Student: The target is the divalent-cation tolerance protein CutA from Roseobacteraceae.

Target sequence: MTQPPPMGAVGAAKTRGVSARHNLPVDLNTGVTDHPVMHIIDIWVNCPSIDTADAITDALLDQQLIACANRYAPIQSAYVWDGGIQREQEHPLLLKTRADLAQQVEDAVRALHPYDVPPIIRIEATANADYLAWVHAVTRSM

Starting binder: QVPESQLSPNERIVLRLIRFGQALGASDEQIARVVNKHIARHERRLAREARRRSGLDDDLDEEDQ

Structure prediction before any mutation:
């Protein structure tokens, strides 16, 4: 059950008494315009245990470094290690955050994950505008 | 201090949660909240596993996800 964005994310709605004019297709404003960033960063991490995945989830939500996390059913992974092919159960964890928080999320995962070199994969993803607004509203300011 | 190599996997996670919160300047209360949530989930998993070993858990719908 993926949680929909809260419709009552009042902070996001309230912060804008903002002129809607700021969003007009003609841009906007001024001088050199950075292209708007219309994406989130999905960060995939395979964890060796449910406890690791849940600890990462709880710590990062508490610090507002991510908007949400999805812990998937366990998988069987195969990989090369110590001169041979290993097969282990792993727990995929998907973390959703802003592009400007992605490095902080990686640093946090490294601190909490038991592997010396954890697999941390970043994927840029687009999403509906109201979901993007919610992601920004529930994550920390830079 | 007990070397990290002598800690159980759960004890290692708790230690890392504490160090992570301290490195970010989190308050003791904030750190304790995260650690206590982790411990509670860990204990629930242990209880479910014990029921399965005894044959009392015949359904996954009670599983805490």
């Amino acid at each position: 059950m993926t949680q929909p964005p809260p419709m009552g994310a009042v902070g996001a709605a309230k912060t804008r008494g903002v002129s809607a004019r700021h969003n007009l297709p003609v841009d906007l404003n001024t001088g050199v315009t950075d292209h708007p960033v219309m994406h989130i960063i999905d960060i995939w991490v395979n964890c060796p245990s449910i406890d690791t995945a849940d600890a990462i989830t709880d710590a990062l939500l508490d610090q507002q470094l991510i908007a949400c996390a999805n812990r998937y059913a366990p998988i069987q992974s195969a990989y090369v290690w110590d001169g041979g092919i290993q097969r282990e159960q792993e727990h995929p964890l998907l973390l959703k955050t802003r592009a400007d928080l992605a490095q902080q999320v990686e640093d946090a995962v490294r601190a909490l994950h038991p592997y010396d070199v954890p697999p941390i994969i970043r994927i840029e993803a687009t999403a509906n505008a109201d979901y993007l607004a919610w992601v920004h509203a529930v994550t920390r300011s830079m | 201090q007990v070397p990290e190599s002598q800690l159980s996997p759960n004890e290692r996670i708790v230690l890392r949660l504490i160090r992570f919160g301290q490195a970010l300047g989190a308050s003791d209360e904030q750190i304790a909240r995260v650690v206590n949530k982790h411990i509670a989930r860990h204990e629930r998993r242990l209880a479910r596993e014990a029921r399965r070993r005894s044959g009392l858990d015949d359904d996954l719908d009670e599983e805490d996800q």

The structures and binding outcomes here are all computer predictions, not measurements.

The first step is D59G, at a binder loop residue with no stable target contact. Is it an upgrade over the starting design?

Tutor: No, it's predicted to be a sideways move. Glycine makes no lasting contact either, which probably explains why. The starting design remains the reference, the best so far, on which each step builds.

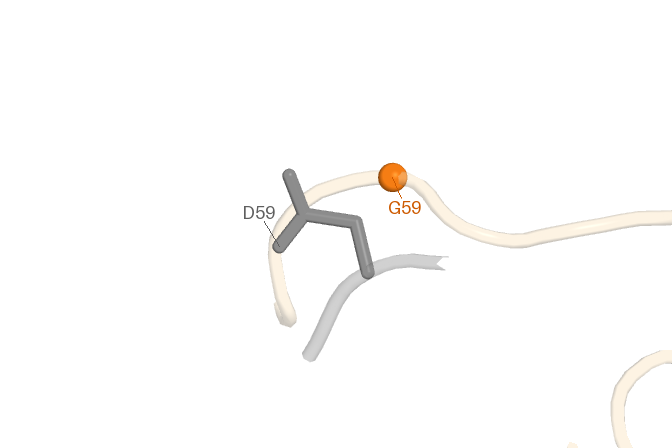
D59G is shown with the old binder overlaid on the new pose, the old residue in gray and the new in orange, and no target residue (blue in close-ups) near enough to draw. The close-ups each come from a single predicted structure, whose polar contacts are dashed; some don't hold up in repeat predictions, and the text doesn't count them.

Student: In the binder's second helix, K37 rests against target D58. R45 lies against target I50, forms salt bridges with D51 and D54, and sits near the like-charged R71. Is K37H with R45Y an improvement?

Tutor: No, predicted binding falls, and the binder has no reliable placement. Losing positive charge beside the target's aspartates may be responsible, but neither mutation can be blamed individually.

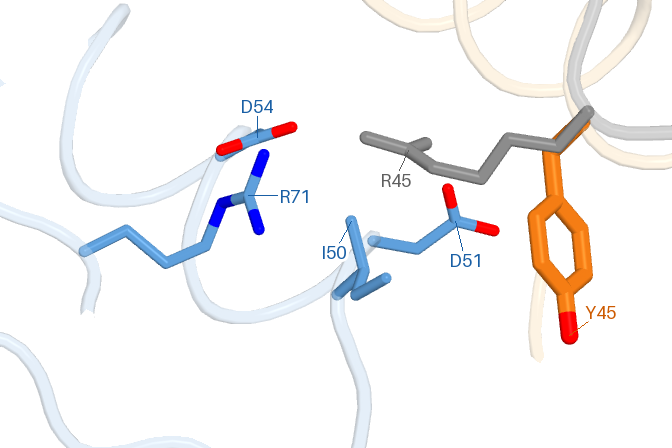
R45Y is shown with target I50, D51, D54 and R71.

Student: The binder's last residue, Q65, only grazes target R71. What's the binding outcome of Q65D?

Tutor: No meaningful shift is predicted. Aspartate could in principle pair with that arginine, but it finds no steady partner, perhaps because the tail is mobile.

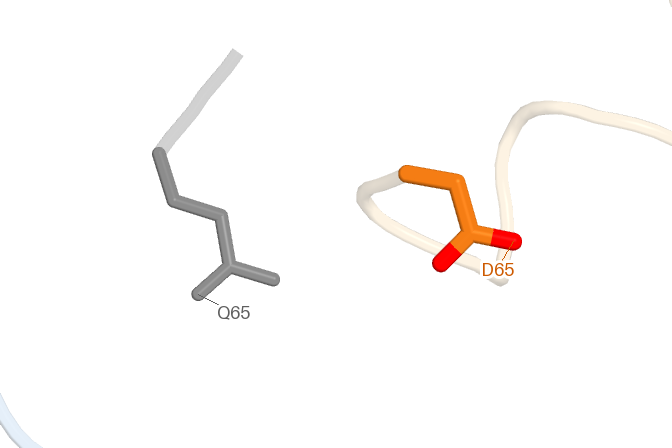
Q65D is shown with the old binder overlaid on the new pose and no target residue in range.

Student: F20, in the binder's first helix, nestles against target A59, Q63, A108 and L112. Gain, loss or no change from F20D?

Tutor: A large predicted loss. No dependable bound arrangement emerges. That patch is mostly nonpolar, so trading a broad ring for a small charged group probably sacrifices packing and makes burial costly.

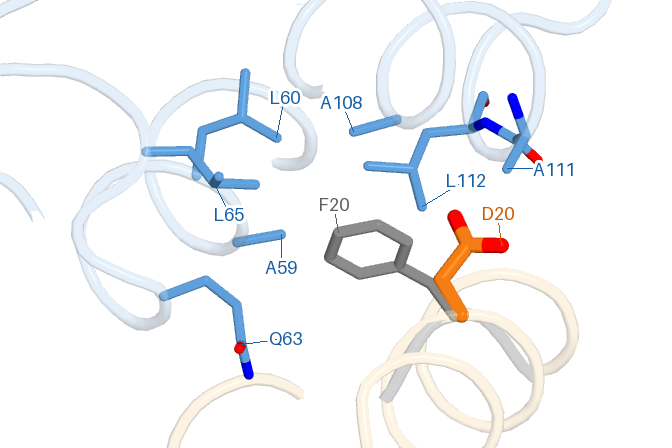
F20D is overlaid on the earlier pose, with target residues including A59, Q63, A108 and L112.

Student: In the same helix, R16 leans on target L112 and hydrogen-bonds to the backbone of H113. Is R16E an upgrade?

Tutor: No, it's a severe downgrade in predicted binding, and the pose becomes uncertain. Glutamate is shorter, cannot donate that hydrogen bond, and brings negative charge toward an acidic surface. Any of these could contribute.

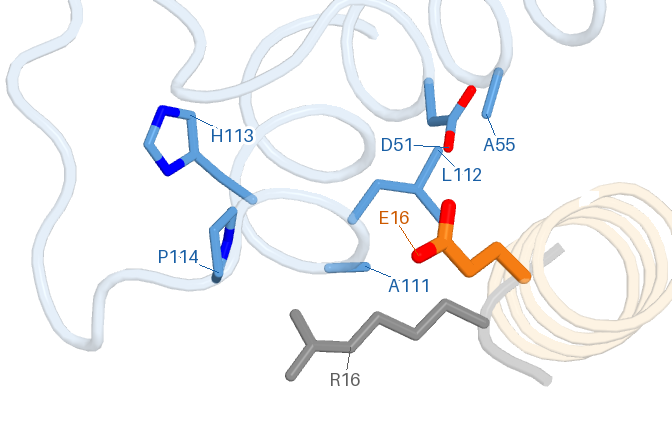
R16E is shown with target residues including D51, L112, H113 and P114.

Student: R41, in the binder's second helix, packs against target D54 and forms a salt bridge with D58. Is R41Y an improvement?

Tutor: No, it's predicted to be a long way backward. The binder can't be placed with confidence. Neutral tyrosine cannot replace the salt bridge, which is a likely cause.

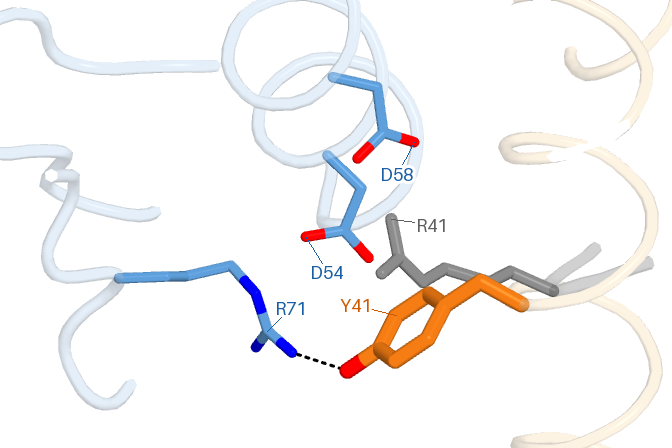
R41Y is shown with target D54, D58 and R71.

Student: Binder K37 still meets target D58, and R45 still reaches target I50, D51 and D54. What's the outcome of K37H with R45L?

Tutor: A reduction in predicted binding. L45 keeps the packing on target I50 but loses the salt bridges, and H37 only brushes target D58. Elsewhere, binder H42 gains packing on target D51, while binder V34 loses target D58. Lost charge pairing again seems plausible, though the mutations' effects can't be separated.

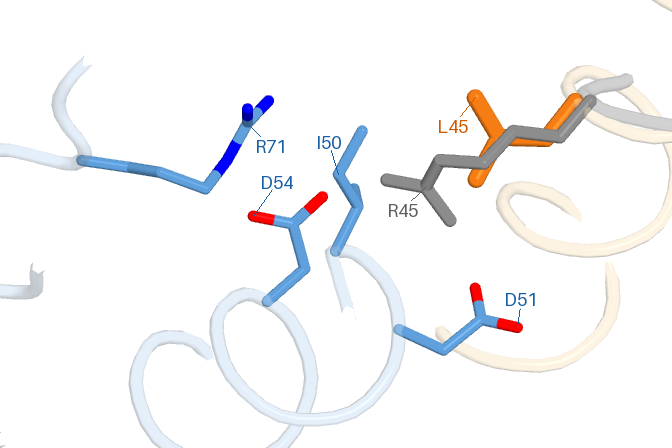
R45L is shown with target I50, D51, D54 and R71.

Student: E62 and E63, in the binder's tail, hold no steady target contact. Gain, loss or no change from E62D with E63D?

Tutor: Essentially no change is predicted. The aspartates keep the charge and also stay clear of the target, so there seems little for them to alter.

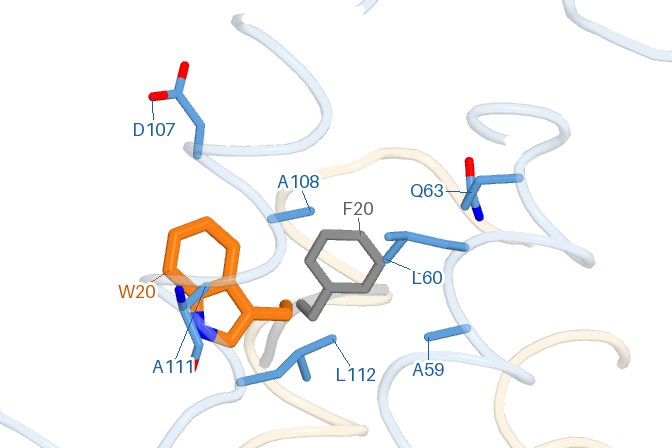
F20W is overlaid on the earlier pose.

Student: Is that the whole of this step?

Tutor: The order needs correcting: F20W comes before that tail pair, and both are made from the starting design. Binder F20 fills the patch formed by target A59, Q63, A108 and L112, and F20W is a steep predicted downgrade, with no trustworthy pose. Tryptophan is aromatic too, so its larger ring may simply fit poorly. The tail pair follows, and neither variant is kept.

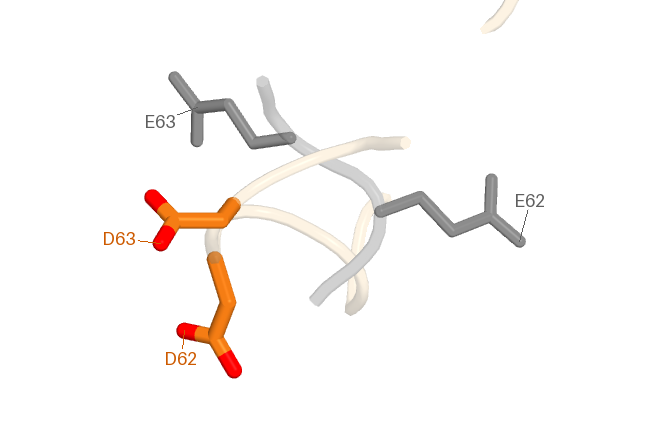
E62D and E63D are shown with the old binder overlaid on the new pose and no target residue in range.

Student: Q30, in the binder's second helix, packs against target D62 and hydrogen-bonds to it. Is Q30M an improvement?

Tutor: No, it's a predicted setback, and the bound position is unclear. Methionine is similar in size but has no amide to donate a hydrogen bond, which probably matters beside an aspartate.

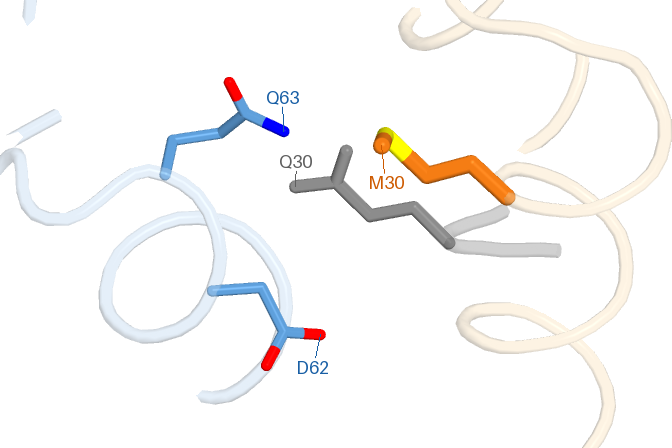
Q30M is shown with target D62 and Q63.

Student: A26, in the loop between the binder's helices, just grazes target Q63. What's the binding outcome of A26S?

Tutor: A predicted improvement, so A26S joins the reference. Serine hydrogen-bonds to target Q63, its hydroxyl adding a polar partner with little extra bulk, and that likely explains the gain. Meanwhile, binder V34 loses target D58, and binder R45 loses both its bridge to target D54 and its proximity to target R71.

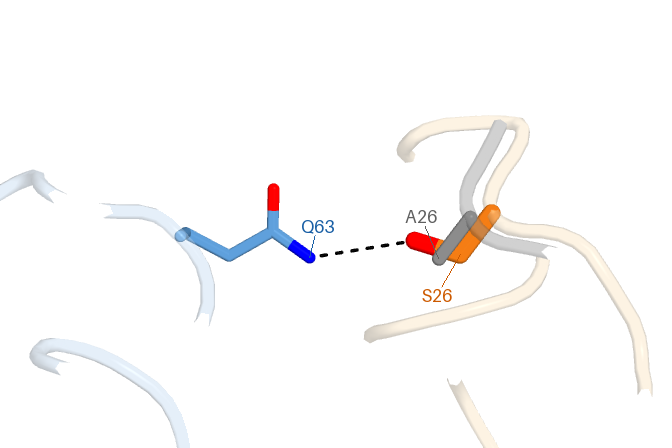
A26S is shown with target Q63.

Student: Binder Q30 still packs against and hydrogen-bonds to target D62. Is Q30T an upgrade over this new reference?

Tutor: No, it's a major predicted downgrade. Threonine loses target D62 and only skims Q63. Although polar, it is probably too short to make the bond, and its branched shape is less suited to a helix.

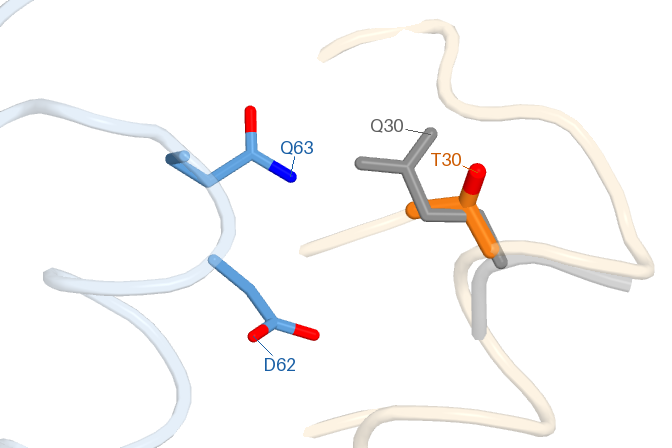
Q30T is shown with target D62 and Q63.

Student: Binder K37 lies against target D58. Is K37R an improvement?

Tutor: No, it's predicted to be on par. Arginine keeps the same charge and contact, which may be why. Binder R45 regains its bridge to target D54 without evident benefit, and K37 stays.

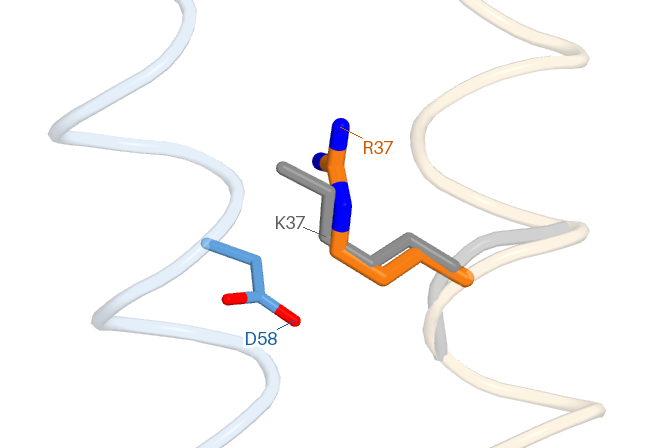
K37R is shown with target D58.

Student: Binder R41 touches target D54 and bridges to D58, while binder R45 now bridges only to target D51. What's the outcome of R41K with R45L?

Tutor: A large reduction in predicted binding. K41 keeps the bridge to target D58 but loses the packing on D54, and L45 hardly reaches target D51. Either loss, or both, could account for it.

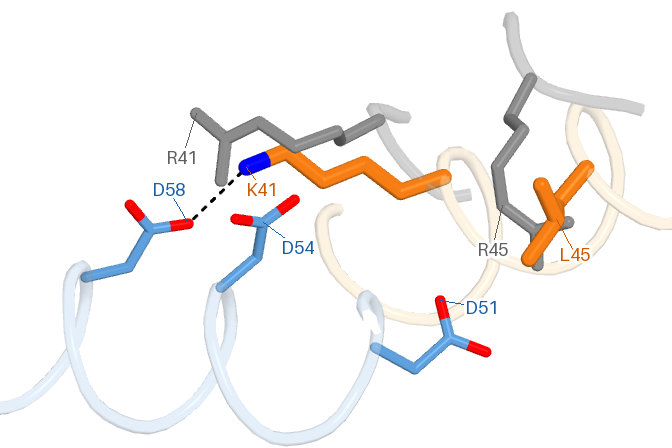
R41K and R45L are shown with target D51, D54 and D58.

Student: L24, in the binder's first helix, rests on target Q63. Gain, loss or no change from L24Q?

Tutor: A predicted gain, and L24Q is carried forward. Glutamine preserves that packing and adds a hydrogen bond to target R140, so an amide seems to suit this polar spot better. Elsewhere, binder R45 bridges to target D54 and nears R71 again, while binder V34 loses target A59.

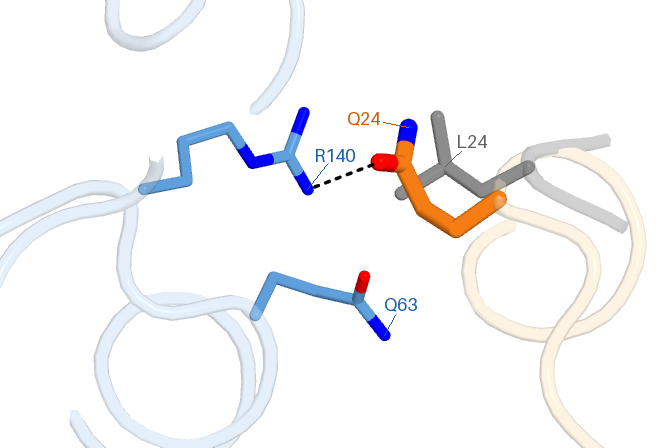
L24Q is shown with target Q63 and R140.

Student: Binder Q30 touches and hydrogen-bonds to target D62, while binder E63 has no stable partner there. Is Q30N with E63L an upgrade?

Tutor: No, the prediction is a sideways move, so neither is kept. N30 retains the hydrogen bond without the packing, and L63 stays off the target. Given how methionine and threonine fare, an amide that reaches target D62 looks like the important feature.

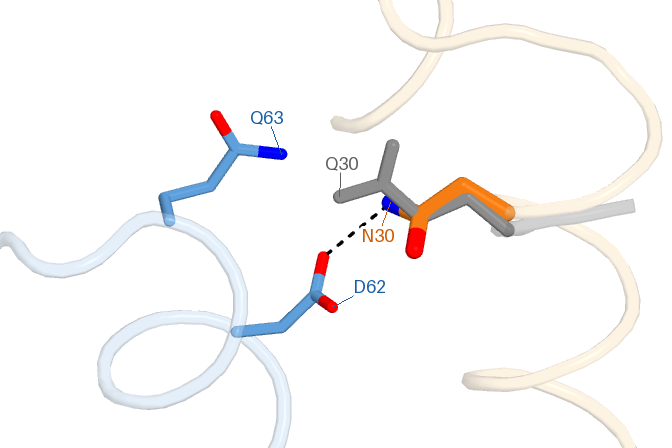
Q30N is shown with target D62 and Q63.

Student: N10, in the binder's first helix, brushes target D51, and H38, in the second, packs against it. Is N10L with H38F an improvement?

Tutor: Yes, a predicted improvement, and both enter the reference. L10 still only brushes target D51, whereas F38 spreads across D51, D54 and A55. Binder R16 trades its bond to the target's H113 backbone for packing on P114. Broader coverage of the target helix by the ring is a plausible reason, but neither mutation is tested alone.

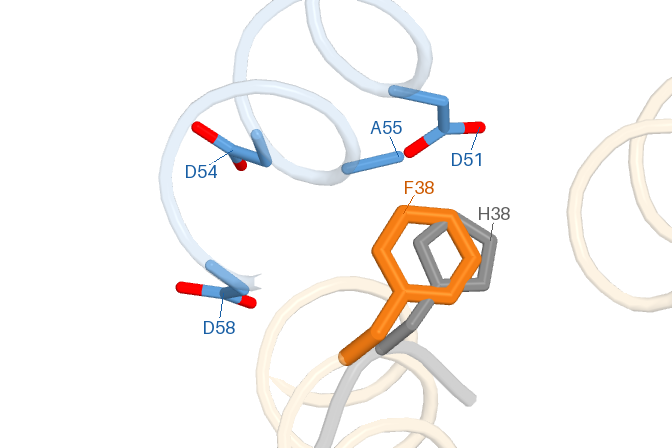
H38F is shown with target D51, D54, A55 and D58.

Student: Binder F20 still sits against target A59, Q63, A108 and L112. What's the outcome of F20I?

Tutor: A sharp reduction in predicted binding. Isoleucine reaches only target A111 and L112, apparently too small to span the patch. Binder L17 picks up target L112, and binder R16 returns from target P114 to the H113 backbone, but these don't compensate.

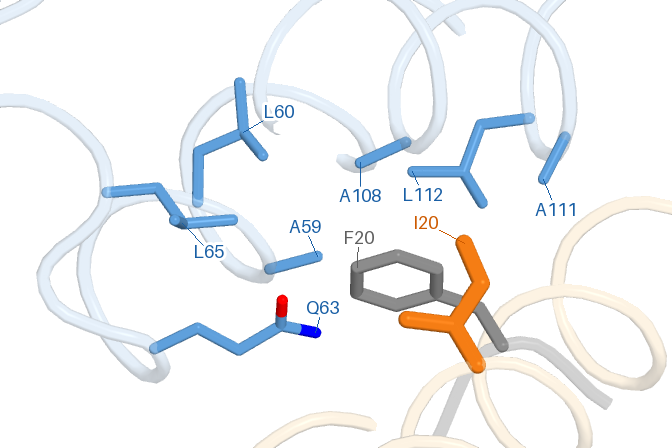
F20I is shown with target residues including A59, Q63, A108, A111 and L112.

Student: Which design is best overall?

Tutor: The one carrying N10L, L24Q, A26S and H38F. It is predicted to bind far better than the start, with a confidently modelled interface.

Final binder: QVPESQLSPLERIVLRLIRFGQAQGSSDEQIARVVNKFIARHERRLAREARRRSGLDDDLDEEDQ

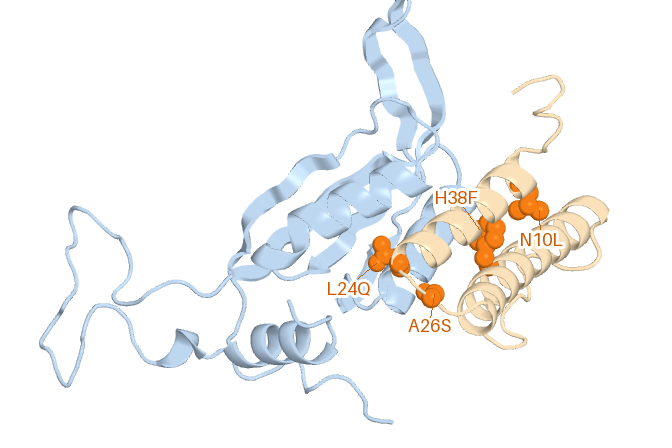
The final complex has the target in pale blue and the binder in pale orange, with side chains that differ from the start as orange spheres.

Student: What does this target want from a binder?

Tutor: The predictions favor phenylalanine at binder position 20, against target A59, Q63, A108 and L112. Charged, larger and smaller replacements all do much worse. Nearby, they favor arginine over glutamate at position 16, beside target L112 and P114.

Along the target's acidic helix, they favor binder R41 paired with D58 and binder R45 with D51, although the evidence for R45 comes only from double mutations. They also favor well-placed hydrogen bonds: an amide at binder position 30 for target D62, serine at 26 for target Q63, and glutamine at 24 for target R140. Binder F38, covering target D51, D54 and A55, is favored together with L10.

The changes to avoid are replacing the binder's F20 ring, stripping charge from its interface arginines, and removing the amide at position 30. The mutations tried in its tail make little predicted difference.